# Tuning a minibinder against Acinetobacter TonB

The target is TonB from Acinetobacter: MQKQTAETTQKSTQQNTSVPEEKFDVSNYKPANKAPPKYPEQALDRRLEGDCTIAYTVNAQGRVENPKAQGDCHPLFVRPALQAAKQFQYQPRKVNGQAVAVQNVKNTFQFRLAGAS

The starting minibinder is: MEKYEKEIEANGKKYRIYVFRDKDLPNVLEVYVPSKNKIYLLQLNDDGSFDEVFIDKYDFDKELFKSILKKLGIPVDEKKLKLFEKKYQ

A model of the two together, with the target as the first chain:
Amino acid sequence: MQKQTAETTQKSTQQNTSVPEEKFDVSNYKPANKAPPKYPEQALDRRLEGDCTIAYTVNAQGRVENPKAQGDCHPLFVRPALQAAKQFQYQPRKVNGQAVAVQNVKNTFQFRLAGAS
Amino acid sequence: MEKYEKEIEANGKKYRIYVFRDKDLPNVLEVYVPSKNKIYLLQLNDDGSFDEVFIDKYDFDKELFKSILKKLGIPVDEKKLKLFEKKYQ
């Protein structure tokens, strides 16, 4: 039986530079859980592979808000990638003891078929 | 997931389309056109305007896509359509 996996690669983006109050590297802001997206049946049938980058805000409670697909993403991967991103939970970022939202957090989901041999 | 069947017209031809919506992803619509075996994944802004389209083939048919947007009540943005036409061909 062919093992089907959808892997998660978090790709943090530069641009939430809100003024330099504290140096925060979004590329190091990772979810506490990384449950993989579900591999859609239609993509399995077609043996499709690909990446799908989802960008979002992480709110003050550590939850994902406004997830959106970006770049080149096959339509079959968009929904499962969005659904997986919505389930991510982050340790809230705190600035002076106050939980704050983090903008422009990104994760690239990799849809790969195991045993491509 | 909710499924709707609709009929549209483009390029002098009628098309049956299926529209899929997931309540947990209110800003995403998947549109399947059986006669062309083509999938459009529509991503909307919160105000219902068009943000992005993802397609499974690089033969972007602008007139068919415009008809889909009109049938779904999504404002047609000609500048964005031109950008996607370039992106996909």

Every structure and binding outcome here comes from computational prediction, not measurement.

## The surface around target P75 and R79

The first variant combines D24->W and F54->S. Binder D24 makes a backbone hydrogen bond with target K86, while F54, on strand 5, rests against target A69, C73, P75 and V78. The pair seems to diminish predicted affinity sharply. W24 only grazes K86, and S54 hydrogen bonds to the C73 backbone and touches P75 but loses A69 and V78. Lost hydrophobic coverage is a plausible cause, though either mutation could contribute.

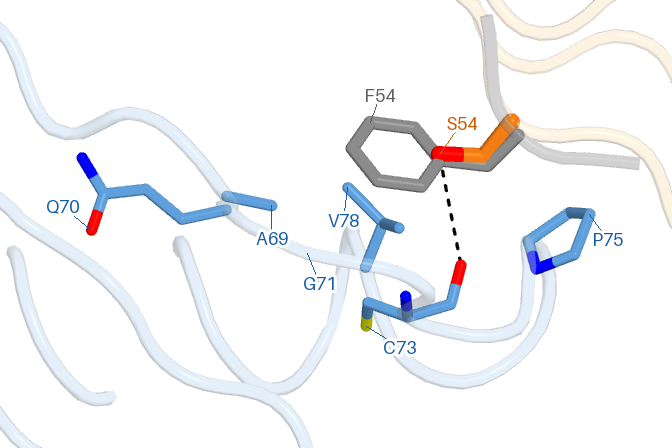
F54->S, with the old side chain gray, the new one orange and target residues including A69, C73, P75 and V78 blue. Here and below, any dashes link polar atoms that lie close in one sampled model; the description keeps to bonds found in a majority of the models.

Next come D22->Y and K66->S. Binder loop residue D22 forms a salt bridge with target R79 and a hydrogen bond with Q83; K66, in binder helix 1, has no lasting contact. When the pair is modeled, the complex is essentially unaffected, so the starting design remains the current lead. Y22 leans on R79, S66 stays uninvolved, and binder E30 picks up a salt bridge to R79, which may compensate.

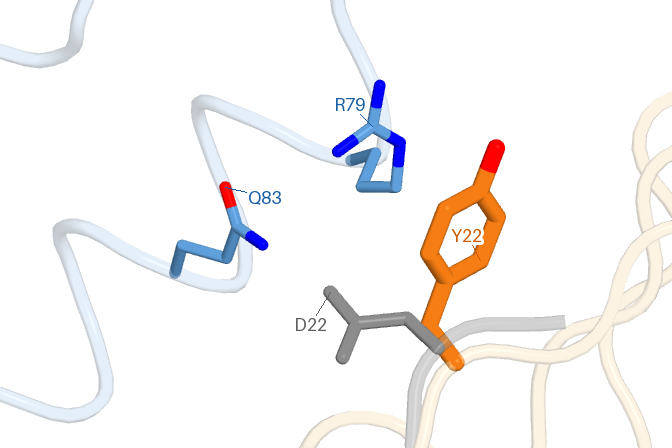
D22->Y beside target R79 and Q83.

L41->R and F54->L change two binder strand residues that both touch target P75 and V78. As long as both are included, the binder is expected to underperform the current lead by a wide margin. No reliable pose emerges, so there are no contacts to read, but placing a charge against this nonpolar patch is probably costly.

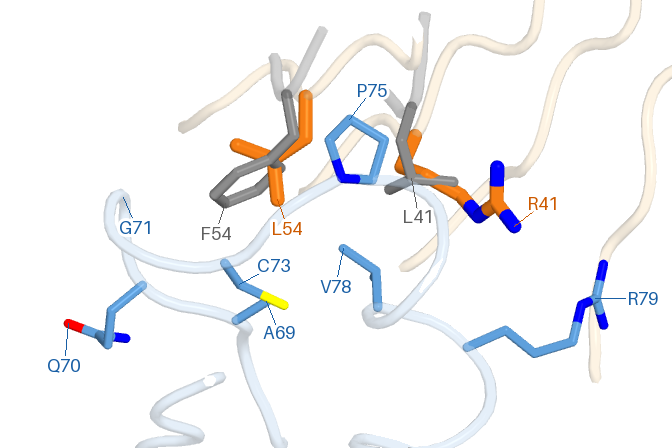
L41->R and F54->L near target A69, C73, P75, V78 and R79.

F50->L and I55->T sit in binder loops. F50 has no persistent target contact, and I55 just brushes target P75. This variant is predicted to bind more tightly than the current lead, and both mutations carry forward. The new side chains are equally peripheral, although binder D56 trades its packing against target H74 and P75 for a hydrogen bond to H74. The contacts do not clearly explain the gain.

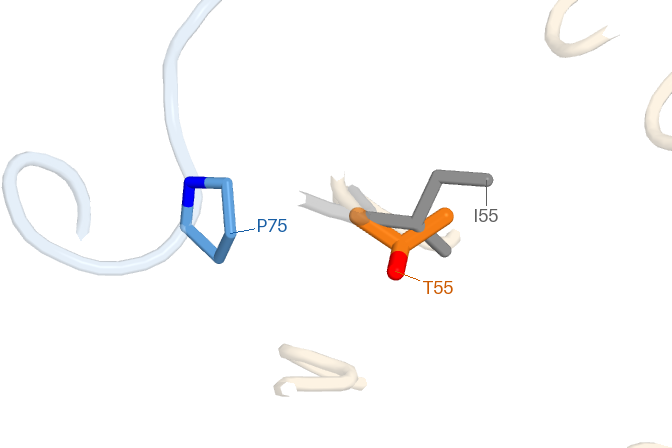
I55->T next to target P75.

## The binder's sheet and adjoining loops

E30->Y alters a strand 3 residue that grazes target R79, and Q43->L alters a strand 4 residue that touches target K68 and hydrogen bonds to the A69 backbone. Relative to the current lead, they make a much poorer predicted binder, with no dependable pose. Leucine cannot form glutamine's side-chain hydrogen bond, which may be part of the problem.

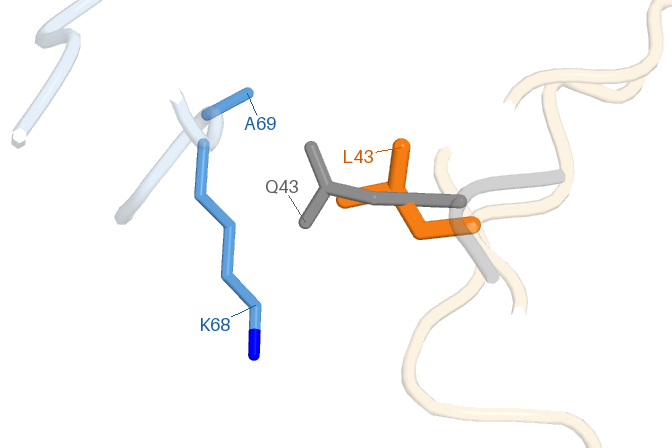
Q43->L beside target K68 and A69.

Now take L41->V with D56->E. Binder L41 contacts target P75 and V78, while D56 has a salt bridge to target R46 and its hydrogen bond to H74. Against TonB, this variant is predicted to perform better than the current lead, and replaces it. V41 and E56 keep those interactions, E56 adds packing against H74 and P75, and binder E30 settles against target R79. Glutamate's extra reach may improve the fit, though the valine could also contribute.

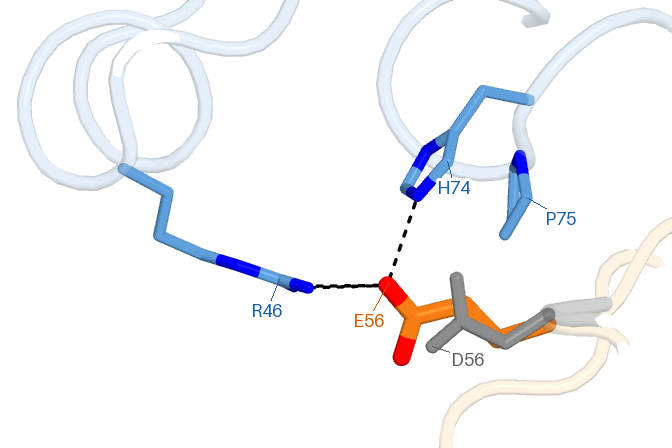
D56->E with target R46, H74 and P75.

E30->Y returns, this time with Q43->V. Binder E30 now has a salt bridge to target R79, and Q43 lies against target K68 and A69, hydrogen bonding to the latter. The pair seems to reduce modeled affinity greatly. Y30 touches R79 without pairing with its charge, and V43 only skims K68. Losing both polar interactions is a likely reason.

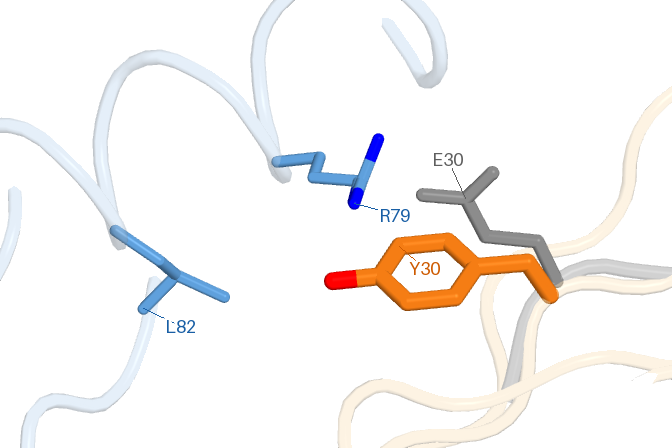
E30->Y near target R79 and L82.

L44->R and N45->D change binder residues that both hydrogen bond with target K68, L44 through a backbone bond. When they are modeled, the complex is about as stable as before, and neither is kept. R44 hardly reaches K68, and D45 gains a salt bridge to it while binder D51 loses one. That looks like an even trade.

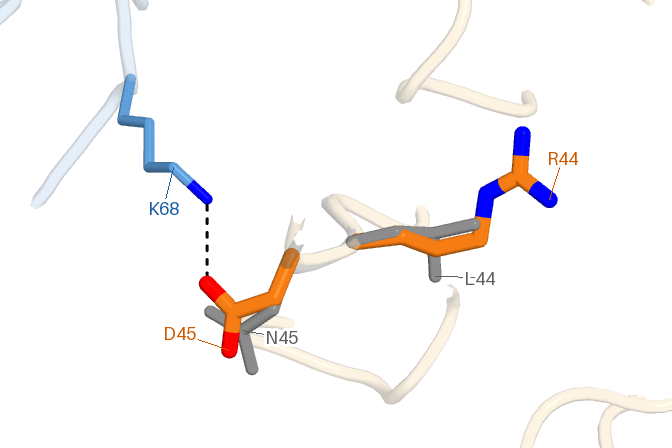
L44->R and N45->D around target K68.

Q43->M and F54->A replace two binder residues that meet at target A69, with F54 also covering C73 and V78. With both included, the binder is expected to trail the current lead. M43 touches A69 without a hydrogen bond, and A54 reaches only target P75, so this patch is probably held less completely.

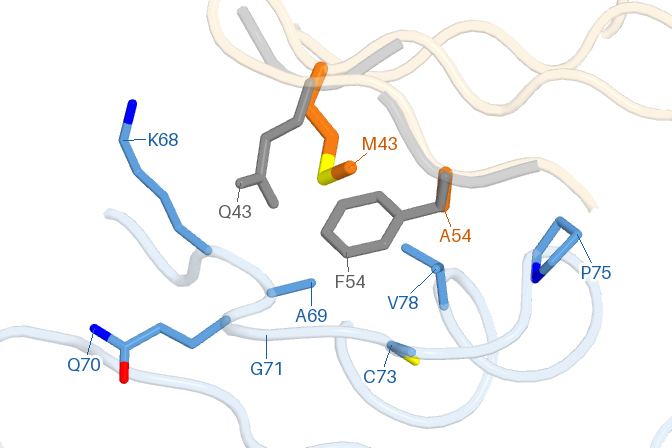
Q43->M and F54->A among target K68, A69, C73, P75 and V78.

## The binder loop along the target helix

L25->K is paired with F54->L. Binder L25 lies along target R79, L82 and K86, and F54 covers target A69, C73 and V78. Relative to the current lead, this makes a far poorer predicted binder. The pose is too uncertain to interpret, though R79 and K86 could repel a lysine, and leucine lacks the broad face of a ring.

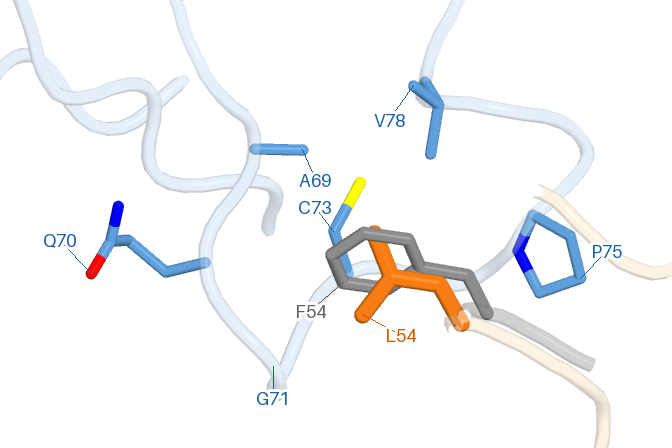
F54->L with target A69, C73, P75 and V78.

L25->Y changes that same helix-facing leucine, while E56->L replaces the binder's partner for target R46 and H74. Against TonB, the variant performs worse than the current lead in the prediction. Y25 touches target L82, Q83 and K86 but not R79, and L56 keeps only packing against target H74 and P75. A new salt bridge from binder K57 to target D72 apparently cannot offset the losses, which include binder D24's backbone bond.

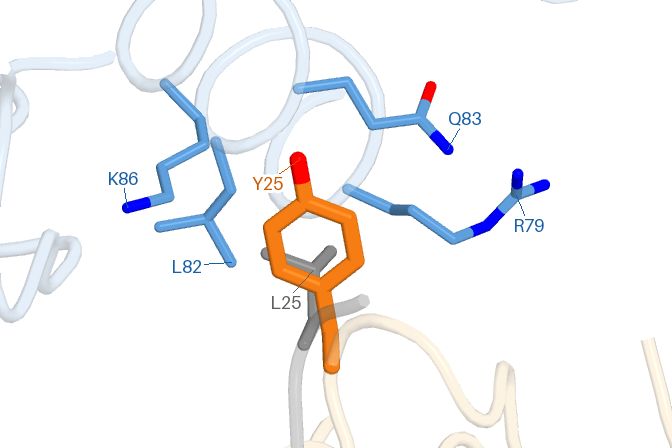
L25->Y alongside target R79, L82, Q83 and K86.

D22->E and L44->I act on binder residues that hydrogen bond with target Q83 and K68, respectively. They seem to leave predicted affinity intact, and are not adopted. E22 switches to a salt bridge with target R79, while I44 only brushes K68. The gains and losses may roughly cancel.

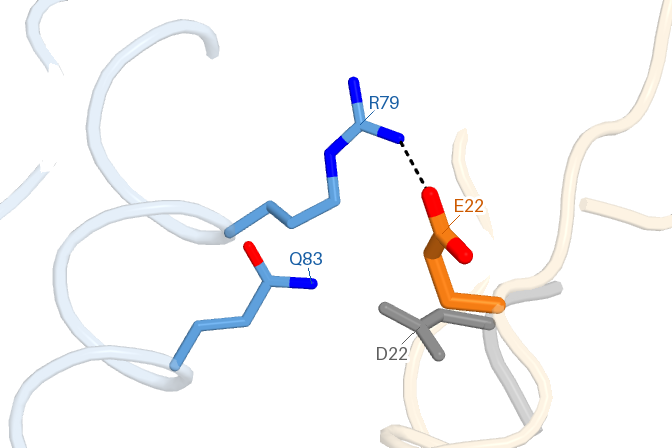
D22->E with target R79 and Q83.

## Binder strands 4 and 5

Q43->F and F54->E swap out the binder's hydrogen bond partner for target A69 and its ring over A69, C73 and V78. The modeled complex binds far less tightly than with the current lead. F43 spreads across target K68, A69, V78 and L82 but makes no hydrogen bond, and E54 sits against A69 and V78. Shielding a carboxylate from water there is probably expensive.

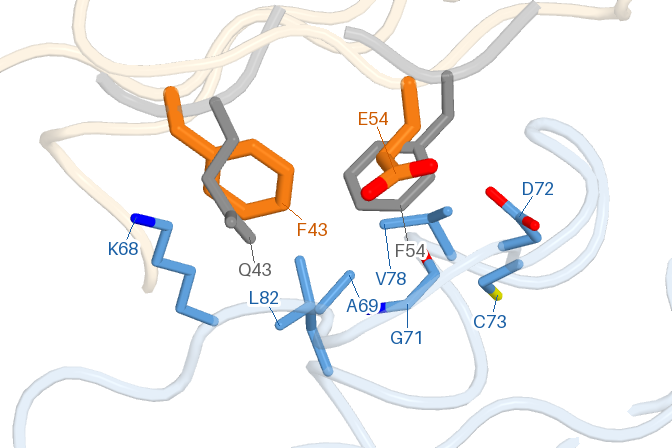
Q43->F and F54->E near target K68, A69, C73, V78 and L82.

V41->F enlarges the binder residue on target P75 and V78, and D51->S replaces a salt bridge partner of target K68. Relative to the current lead, the result is a much weaker predicted binder. F41 contacts target H74, P75 and L76, S51 disengages, and binder M1, L25 and E30 lose their packing against target R79. The ring may shift the whole binder, although the missing salt bridge could matter too.

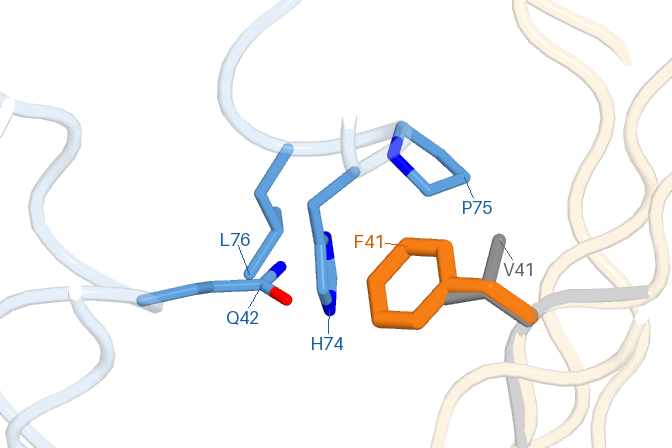
V41->F with target H74, P75 and L76, with the old binder overlaid on the new pose.

D46->E changes a binder loop residue that grazes target N66, and F54->Y adds a hydroxyl to the ring on target A69, C73 and V78. This variant is predicted to perform on par with the current lead, which stays. E46 remains marginal. Y54 keeps the ring contacts, adds target P75 and hydrogen bonds to the A69 and Q70 backbones, while binder K87 loses its bond to target G71. The aromatic ring is probably what counts.

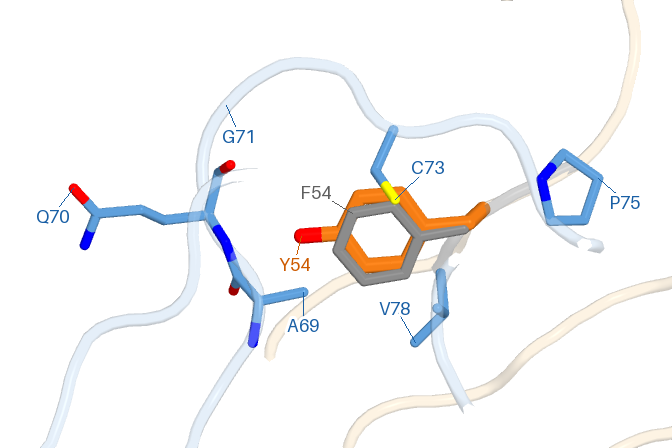
F54->Y with target A69, Q70, C73, P75 and V78.

Q43->Y revisits the binder residue on target K68 and A69, alongside T55->S at the edge of target P75. Together they seem to cut predicted affinity severely. S55 still only skims P75, and Y43 retains a hydrogen bond to the A69 backbone, so that bond alone is not enough. Binder D24 and E56 lose hydrogen bonds to target K86 and H74, and binder L25 leaves target R79, suggesting that the bulkier residue changes how the binder sits.

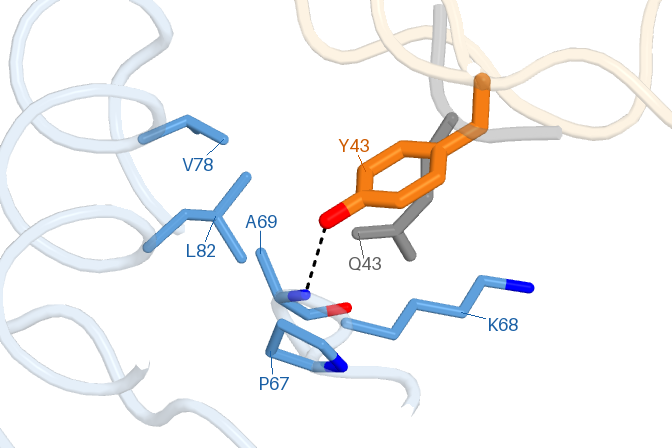
Q43->Y near target P67, K68, A69, V78 and L82.

## The rim near target G71 and K86

D46->E, beside target N66, now comes with K87->R in binder helix 2. K87 hydrogen bonds to the target G71 backbone and forms a salt bridge with D72. When the pair is modeled, the complex is about equally stable, and the current lead stands. E46 still grazes N66 and R87 makes no lasting contact, suggesting the lysine's interactions are dispensable.

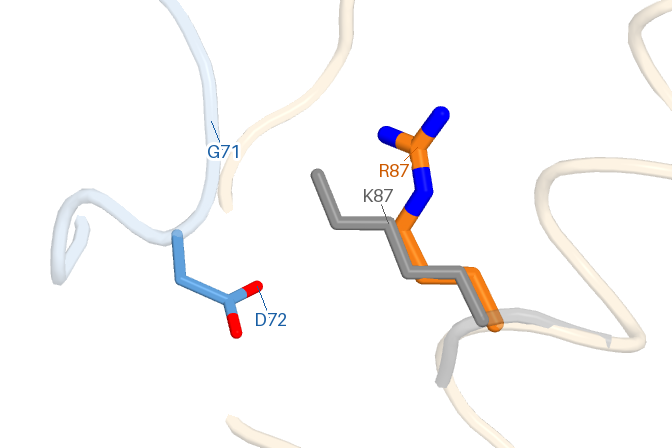
K87->R with target G71 and D72.

D24->E and L44->I change binder residues with backbone hydrogen bonds to target K86 and K68, respectively. With both included, the binder is expected to track the current lead closely, and neither is kept. E24 preserves its bond, while I44 loses contact, so the bond at position 44 appears to contribute little.

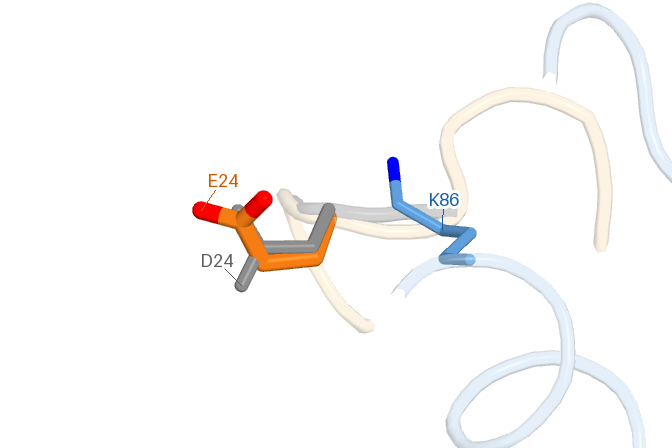
D24->E beside target K86.

## The whole interface

The best design overall carries L41->V, F50->L, I55->T and D56->E: MEKYEKEIEANGKKYRIYVFRDKDLPNVLEVYVPSKNKIYVLQLNDDGSLDEVFTEKYDFDKELFKSILKKLGIPVDEKKLKLFEKKYQ

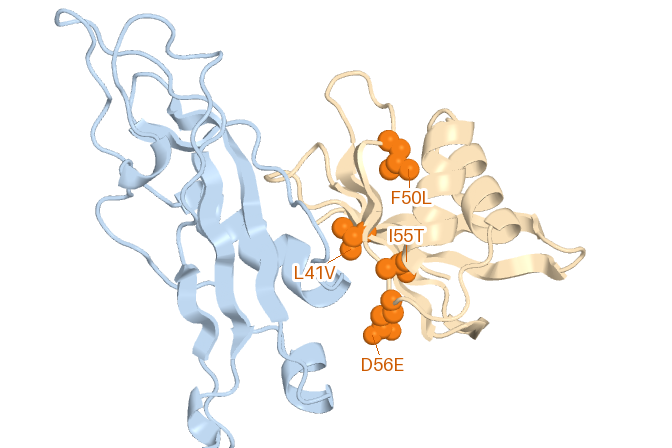
The final complex, with the target pale blue, the binder pale orange and side chains that differ from the start as orange spheres.

The predictions favor a binder that covers target A69, C73, P75 and V78 with an aromatic residue at 54, either F or Y, and a compact aliphatic one at 41. They favor glutamine at 43, which seems to combine a suitable size with a hydrogen bond to the target's A69 backbone. Around this center, they prefer leucine at binder 25 against the target helix, glutamate at 30 facing target R79, and glutamate at 56 reaching target R46 and H74. Binder L50 and T55 are favored as a pair for unclear reasons, while binder positions 22, 44, 45, 46, 66 and 87 tolerate the substitutions tried.

Because the mutations come in pairs, these single-position preferences are inferences. With that caveat, the predictions argue against charged or bulky residues at binder 41, nonaromatic residues at 54, hydrophobic or aromatic replacements at 43, lysine at 25, and removing the acids that face target R46 and R79.